Reshaping a nanobody against a Gaiavirus minor tail protein

The starting design was a 124-residue nanobody that sat against a Gaiavirus minor tail protein mainly through its CDR2 and CDR3 loops. All structures and binding effects described here were computed, not measured.

Target sequence: MRTRTLEVIAPITPDMEVDVLRWLNRESFEIMAEDRGLMVIDYIETELDPKTISRESRELMPDARWVEFKVVCKYQPEIEELLNQHLGRQDD

Starting nanobody: QVQLVESGGGLVQAGDSLTLSCAASGRTLSLYLMGWFRQHPGKEREFVASISIGGGPTYYADSVKGRFTISRDDVKNMVYLQMNSLKPEDTAVYYCAASEKFNFLLLSSDADYWGQGTQVTVSS

Residues are numbered sequentially along each chain, not by an antibody scheme. In CDR2, Pro57 and Tyr59 lay on a greasy target surface that included Pro11, Met16, Trp23 and Leu24. In CDR3, Phe102, Phe104 and Leu105 followed the target strand from Leu6 to Pro11, while residues 107 to 109 met target Glu56. Leu31 of CDR1 rested on target His86, and framework Phe47 on target Leu60. Each round applied a few swaps to the best design so far, called the reference.

1. Pro57→Ile + Asn103→Ser + Phe104→Pro. Pro57 had touched target Trp23 and Leu24, Asn103 had grazed the strand, and Phe104 had covered target Val8, Ala10, Leu24 and Phe29. Predicted binding was improved, and this became the reference. Ile57 added target Val20, Ser103 still only grazed the strand, and Pro104 kept Ala10 and Leu24. The backbones of binder Leu31 and Glu100 gained hydrogen bonds to target Arg36. A smaller, stiffer CDR3 residue may have let the loops settle differently, though no swap was tested alone.

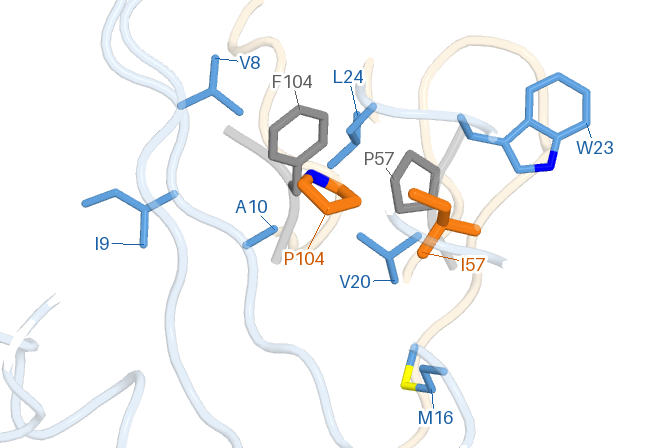
Phe104→Pro and Pro57→Ile near target Ala10, Val20, Trp23 and Leu24, with old side chains gray, new ones orange and target residues blue. These views use one predicted model apiece and draw its polar contacts as dashes; the description keeps to bonds found in a majority of the models.

2. Thr58→Tyr + Phe102→Tyr. Thr58 had brushed target Met16, while Phe102 now sat among target Leu6, Phe29, Met32, Ala33 and Arg36. The pair was computed to be strongly unfavorable, and the reference stood. The variant could not be placed reliably. Burying a hydroxyl in that largely nonpolar pocket may have been costly, as may the extra bulk at 58.

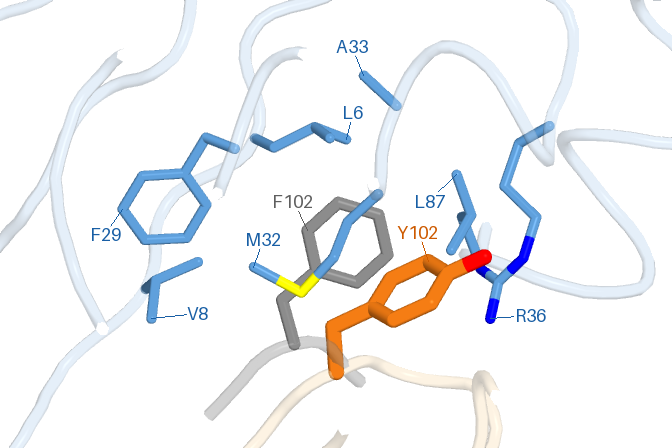
Phe102→Tyr, overlaid on the earlier design's pose, among target Leu6, Phe29, Met32 and Arg36.

3. Ser52→Gly + Ile53→Trp + Lys101→Gly. Ile53 had leaned on target Met32, and the other two had no lasting contact. Predicted binding was much weaker, so the swaps were dropped. Trp53 still reached only Met32, and neither glycine engaged the target. The contacts did not explain the loss, though two new glycines could have made the loops too flexible.

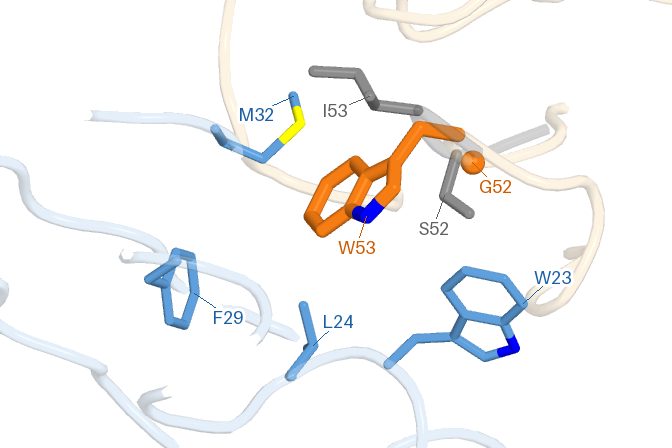
Ile53→Trp and Ser52→Gly with target Trp23, Leu24, Phe29 and Met32.

4. Leu31→Phe + Tyr59→Ile + Leu107→Thr. Leu31 had met target Asp35 and Arg36, and Leu107 target Glu56. Tyr59 had lain against target Pro11, Met16 and Met61, hydrogen bonding to the Pro11 backbone. The set was expected to hurt binding and was not kept. Thr107 stayed on Glu56, but Phe31 only skimmed Arg36 and Ile59 lost Pro11 entirely. The two missing hydrogen bonds were a plausible cause.

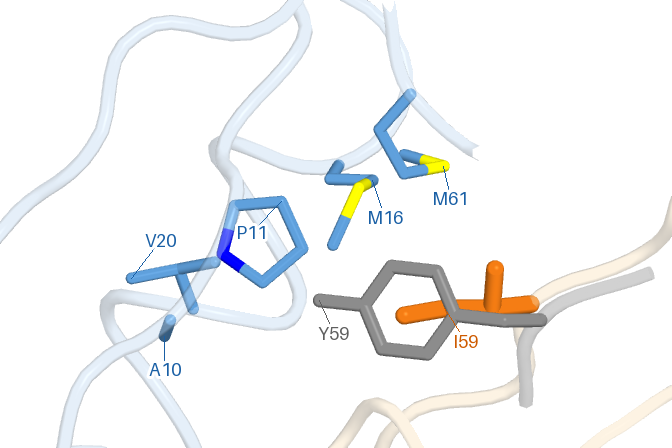
Tyr59→Ile beside target Pro11, Met16 and Met61.

5. Arg27→Lys + Gly56→Met + Tyr59→Glu. Arg27 had hydrogen bonded to target His86, Gly56 had grazed target Trp23, and Tyr59 had held the patch around target Pro11. Predicted binding was sharply reduced, leaving the reference in place. No dependable pose emerged. A carboxylate would probably suit a patch of proline and methionines poorly, although the other swaps may have contributed.

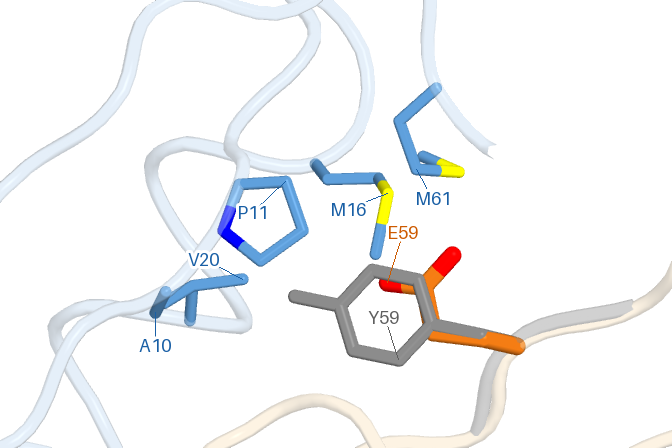
Tyr59→Glu, overlaid on the earlier design's pose, near target Pro11, Met16 and Met61.

6. Phe102→Leu + Leu105→Met. Phe102 had filled the pocket between target Leu6 and the helix carrying Met32, and Leu105 had rested on target Pro11. These swaps were predicted to weaken binding greatly and were discarded. The binder's position became uncertain. Both replacements were hydrophobic, which suggested that shape mattered as well as greasiness.

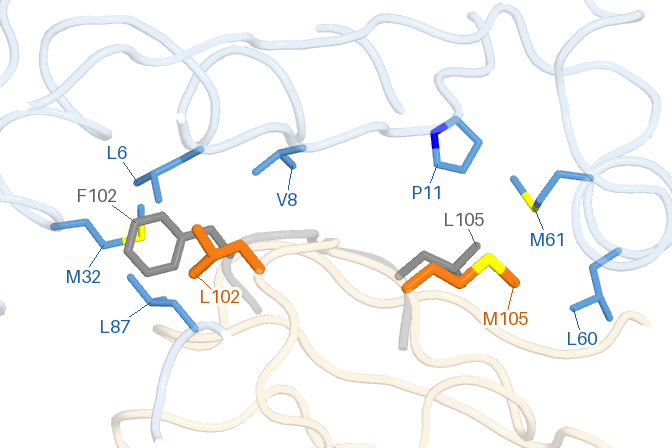
Phe102→Leu and Leu105→Met with target Leu6, Val8, Pro11 and Met32.

7. Leu33→Pro + Ile53→Trp. Leu33 had made no consistent contact, and Ile53 had touched only target Met32. The pair was predicted to strengthen binding and became the new reference. Trp53 spread across target Trp23, Leu24, Ser28, Phe29 and Met32, a mostly nonpolar surface suited to a broad ring. Pro33 stayed off the target, but binder Leu31 gained target Ile31 and binder Tyr32 gained target Arg36. The same tryptophan had reached only Met32 in round 3, so its fit probably depended on the surrounding loops, through the proline or the absence of those glycines.

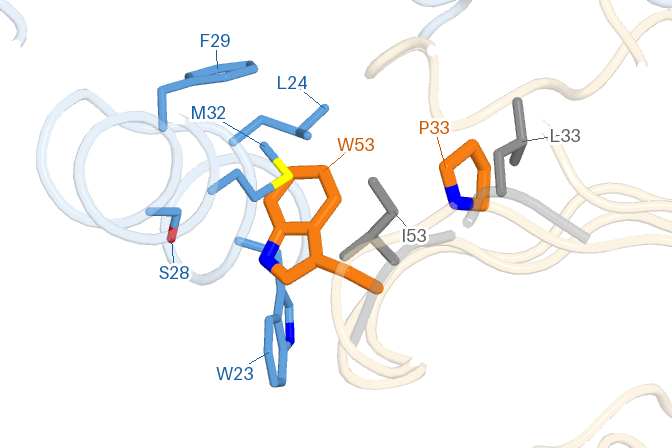
Ile53→Trp and Leu33→Pro with target Trp23, Leu24, Ser28, Phe29 and Met32.

8. Phe102→Val + Leu105→Val. Phe102 had occupied its pocket, which now included target Val8, and Leu105 had touched target Pro11. Predicted binding was far weaker, and the reference held. There was no trustworthy pose to inspect. Valine is short and branches near the backbone, so it may have left space unfilled or strained CDR3.

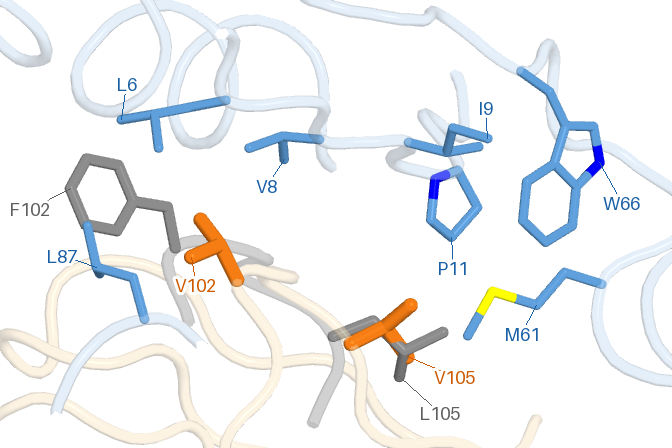
Phe102→Val and Leu105→Val along target Leu6, Val8, Ile9 and Pro11.

9. Lys101→His + Leu105→Trp + Leu107→Arg. Lys101 had brushed target Arg36, His86 and Leu87, while the leucines had touched target Pro11 and Glu56, respectively. The combination was computed to be unfavorable and was set aside. Yet His101 hydrogen bonded to the target Arg89 backbone, Trp105 reached target Leu60, Met61 and Trp66, and Arg107 formed a salt bridge with target Asp92. Meanwhile, binder Leu31 lost its hydrogen bond to Arg36, and binder Ser103 lost one to the target Ile9 backbone. Those losses may have outweighed the gains.

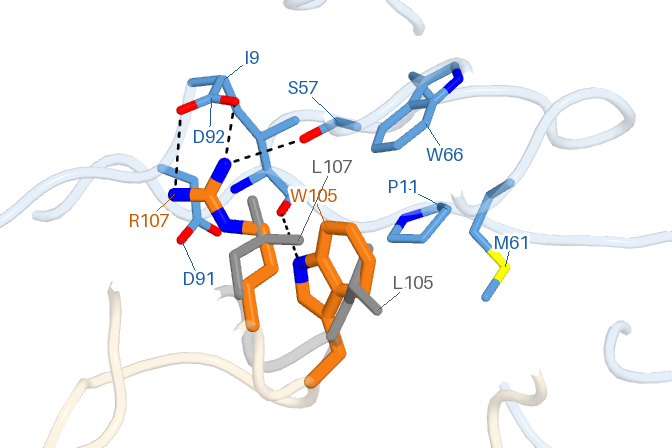
Leu105→Trp and Leu107→Arg with target Pro11, Ser57, Met61, Trp66 and Asp92.

10. Lys101→Leu + Phe102→Met + Ser109→Asn. Phe102 had been seated in its pocket, whereas Lys101 had only skirted target Arg36, His86 and Leu87, and Ser109 target Glu56. The swaps were expected to hurt binding badly and were rejected. The modelled complex was too uncertain to read. Flexible methionine may have been a poor substitute for a flat, rigid ring.

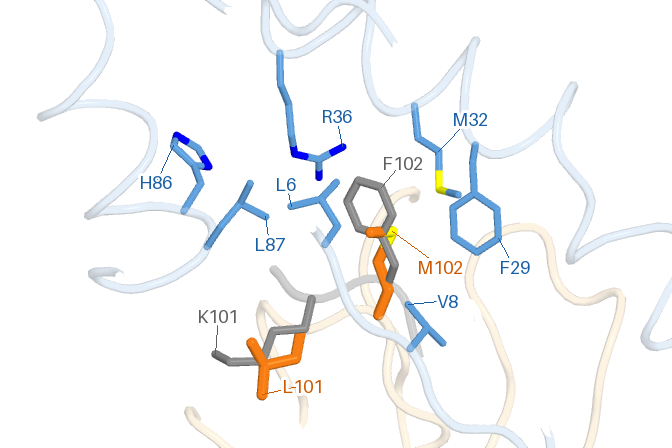
Phe102→Met and Lys101→Leu near target Leu6, Phe29, Met32, Arg36 and His86.

11. Trp53→Val + Glu100→Asp + Ser103→Arg. Trp53 had covered the patch from target Trp23 to Met32, Glu100 had met target Arg36 and His86, and Ser103 had bonded to the target Ile9 backbone. Predicted binding was greatly reduced, so nothing carried forward. No reliable placement was found. Removing the broad ring while crowding the strand with arginine could have undermined both CDR2 and CDR3.

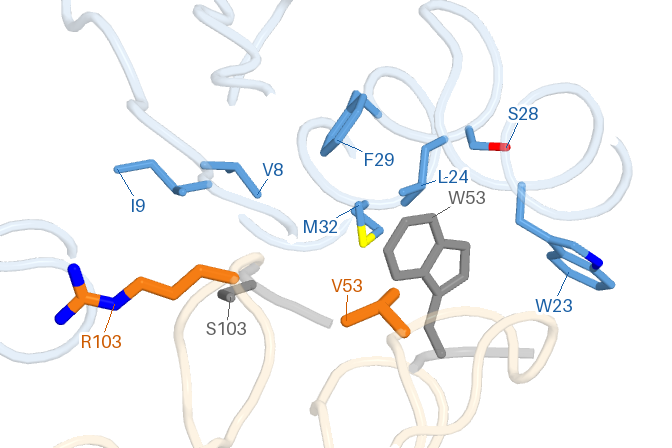
Trp53→Val and Ser103→Arg, overlaid on the earlier design's pose, with target Ile9, Trp23, Phe29 and Met32.

12. Gly56→Lys + Phe102→Leu + Leu105→Ile. Gly56 had lightly touched target Asp19 and Trp23, Phe102 had filled its pocket, and Leu105 had lain on target Pro11. This set was computed to be highly unfavorable, and the reference remained. Its pose was unresolved. The echo of round 6 pointed toward leucine at 102, although position 105 changed both times.

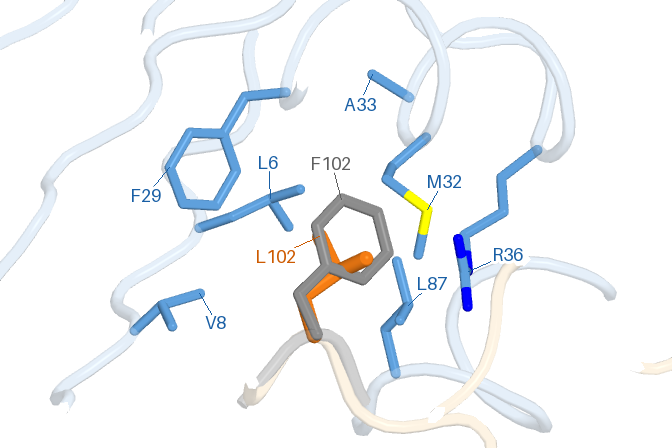
Phe102→Leu among target Leu6, Val8, Phe29, Met32, Ala33 and Arg36.

13. Leu31→Ile + Tyr32→Asp + Leu107→Val. Leu31 had engaged target Ile31, Asp35 and Arg36, Tyr32 had leaned on that arginine, and Leu107 on target Glu56. The swaps were predicted to weaken binding markedly and were dropped. The binder's new Ile31 lay on target His86 and Leu87 instead, Asp32 found no stable partner, and Val107 added target Ser57. Binder Glu100 also lost its bond to Arg36, so a looser hold on that helix was the likely cost.

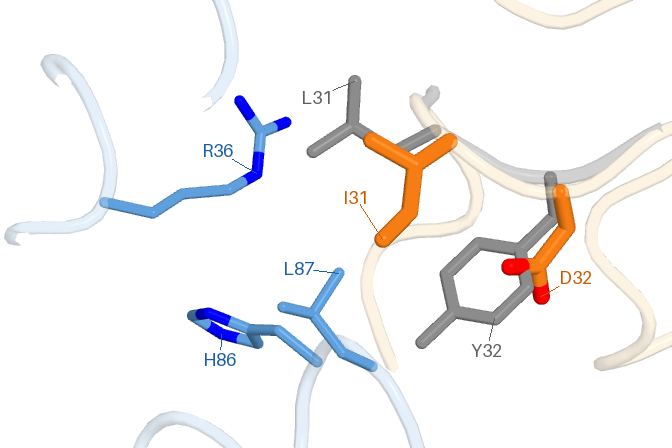
Leu31→Ile and Tyr32→Asp with target Arg36, His86 and Leu87, the old binder overlaid on the new pose.

14. Gly54→Phe + Ser103→Arg. Gly54 had just reached target Trp23, and Ser103 had hydrogen bonded to the target Ile9 backbone. Predicted binding was much weaker than for the reference, which stayed. Phe54 settled against target Trp23 and Ile31, but Arg103 lost the strand bond, and binder Leu31 let go of target Ile31 and Arg36. The added ring may have displaced CDR1, while arginine was perhaps too long to replace serine.

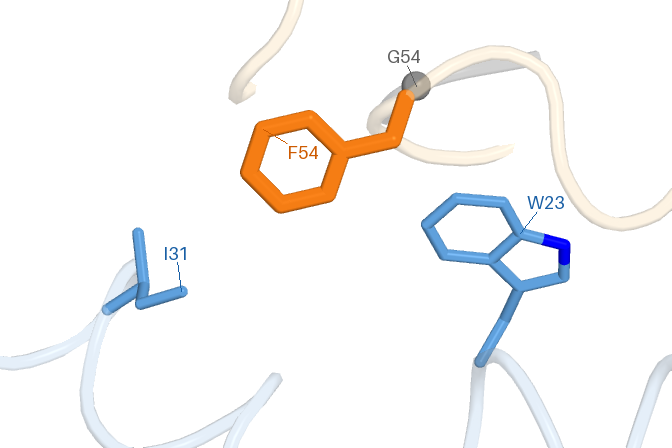
Gly54→Phe beside target Trp23 and Ile31.

15. Leu31→Ile + Leu107→Thr + Ser109→Thr. Leu31 had held target Ile31, Asp35 and Arg36, while Leu107 and, faintly, Ser109 had touched target Glu56. These swaps were expected to hurt binding severely and were not adopted. Thr107 kept Glu56 and Thr109 hydrogen bonded to it, but binder Ile31 again moved to target His86 and Leu87. Binder Tyr32 lost Arg36 too. As in round 13, extra bonds to Glu56 apparently could not compensate for CDR1 leaving its helix.

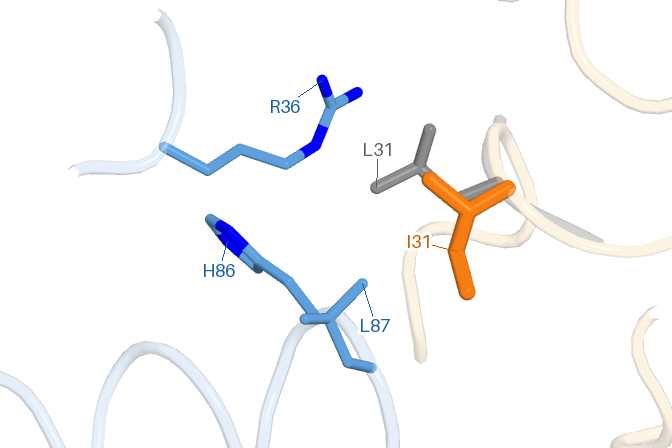
Leu31→Ile with target Arg36, His86 and Leu87, the old binder overlaid on the new pose.

16. Lys101→Arg + Ser103→Phe + Pro104→Phe. Lys101 had made only glancing contacts, Ser103 had bonded to target Ile9, and Pro104 had sat on target Ala10 and Leu24. Predicted binding was reduced, and the reference was retained. Phe103 lay against Ile9, while Phe104 made a backbone-to-backbone hydrogen bond with it and added target Val20 and Trp23. The pose shifted, however, and binder Leu31 lost target Ile31, Asp35 and its bond to Arg36. Accommodating two rings may have pulled CDR1 out of position.

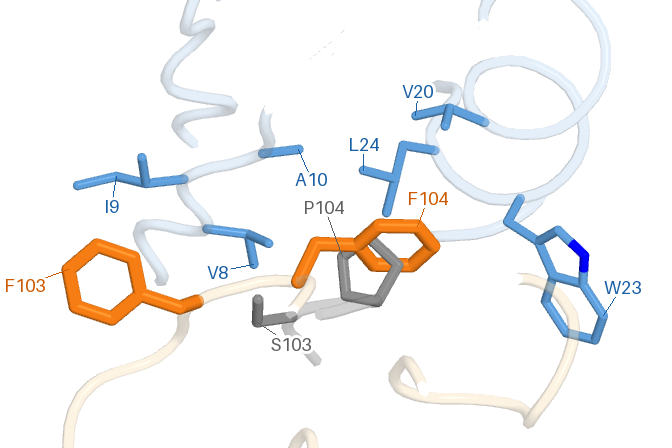
Pro104→Phe and Ser103→Phe with target Ile9, Ala10, Val20, Trp23 and Leu24.

17. Leu31→Gln + Phe102→Trp + Leu105→Phe. Leu31 had lain along target Ile31, Asp35 and Arg36, Phe102 in its pocket, and Leu105 on target Pro11. The trio was computed to be very unfavorable and was discarded. Gln31 hydrogen bonded to Arg36 but lacked leucine's packing, and Phe105 added target Leu60, Met61 and Trp66. Trp102 traded target Phe29 and Ala33 for Leu87, suggesting that the larger ring could not sit as deeply.

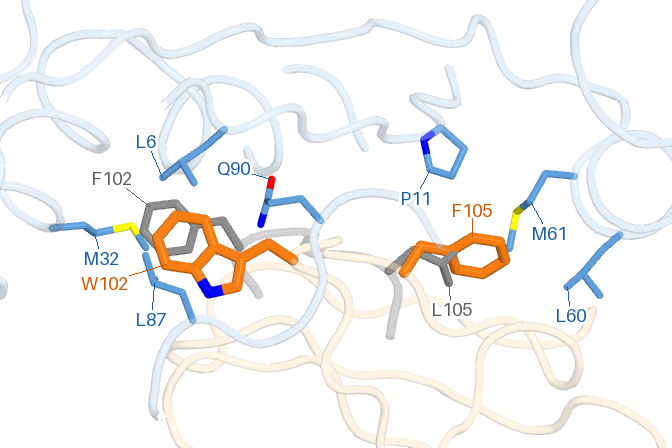
Phe102→Trp and Leu105→Phe with target Leu6, Pro11, Met32, Met61 and Leu87.

The best design was the reference from round 7, carrying Leu33→Pro + Ile53→Trp + Pro57→Ile + Asn103→Ser + Phe104→Pro. Its predicted binding was far stronger than that of the starting nanobody, and its interface was modelled with confidence.

Final nanobody: QVQLVESGGGLVQAGDSLTLSCAASGRTLSLYPMGWFRQHPGKEREFVASISWGGGITYYADSVKGRFTISRDDVKNMVYLQMNSLKPEDTAVYYCAASEKFSPLLLSSDADYWGQGTQVTVSS

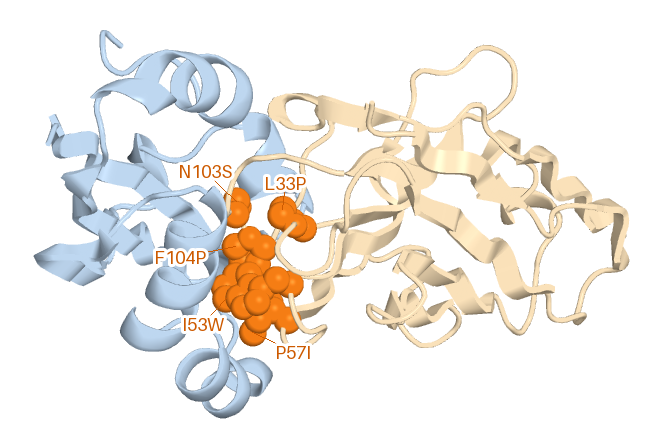
The final complex, with the target pale blue, the binder pale orange and side chains that differ from the start as orange spheres.

The predictions favored a binder that covered the target's hydrophobic face with closely fitted side chains. In CDR2, that meant a broad tryptophan at 53, an aliphatic isoleucine at 57 over target Val20, Trp23 and Leu24, and a tyrosine at 59 offering both a ring and a hydrogen bond to target Pro11. In CDR3, it meant phenylalanine at 102 between strand and helix, a small polar serine at 103 for the target Ile9 backbone, a compact proline at 104 and leucines at 105 and 107. Binder Leu31, Tyr32 and Glu100 held the helix around target Arg36, possibly supported by binder Pro33.

Because swaps always came in groups, these individual preferences remain inferences. The predictions disfavored every set that replaced binder Phe102, Leu31 or Tyr59, put a bulky residue at 103, or introduced glycines at 52 and 101. They favored keeping the central packing and the hydrogen bonds to target Arg36, Ile9 and Pro11 over trading them for new contacts near Glu56 or the target's C-terminal tail.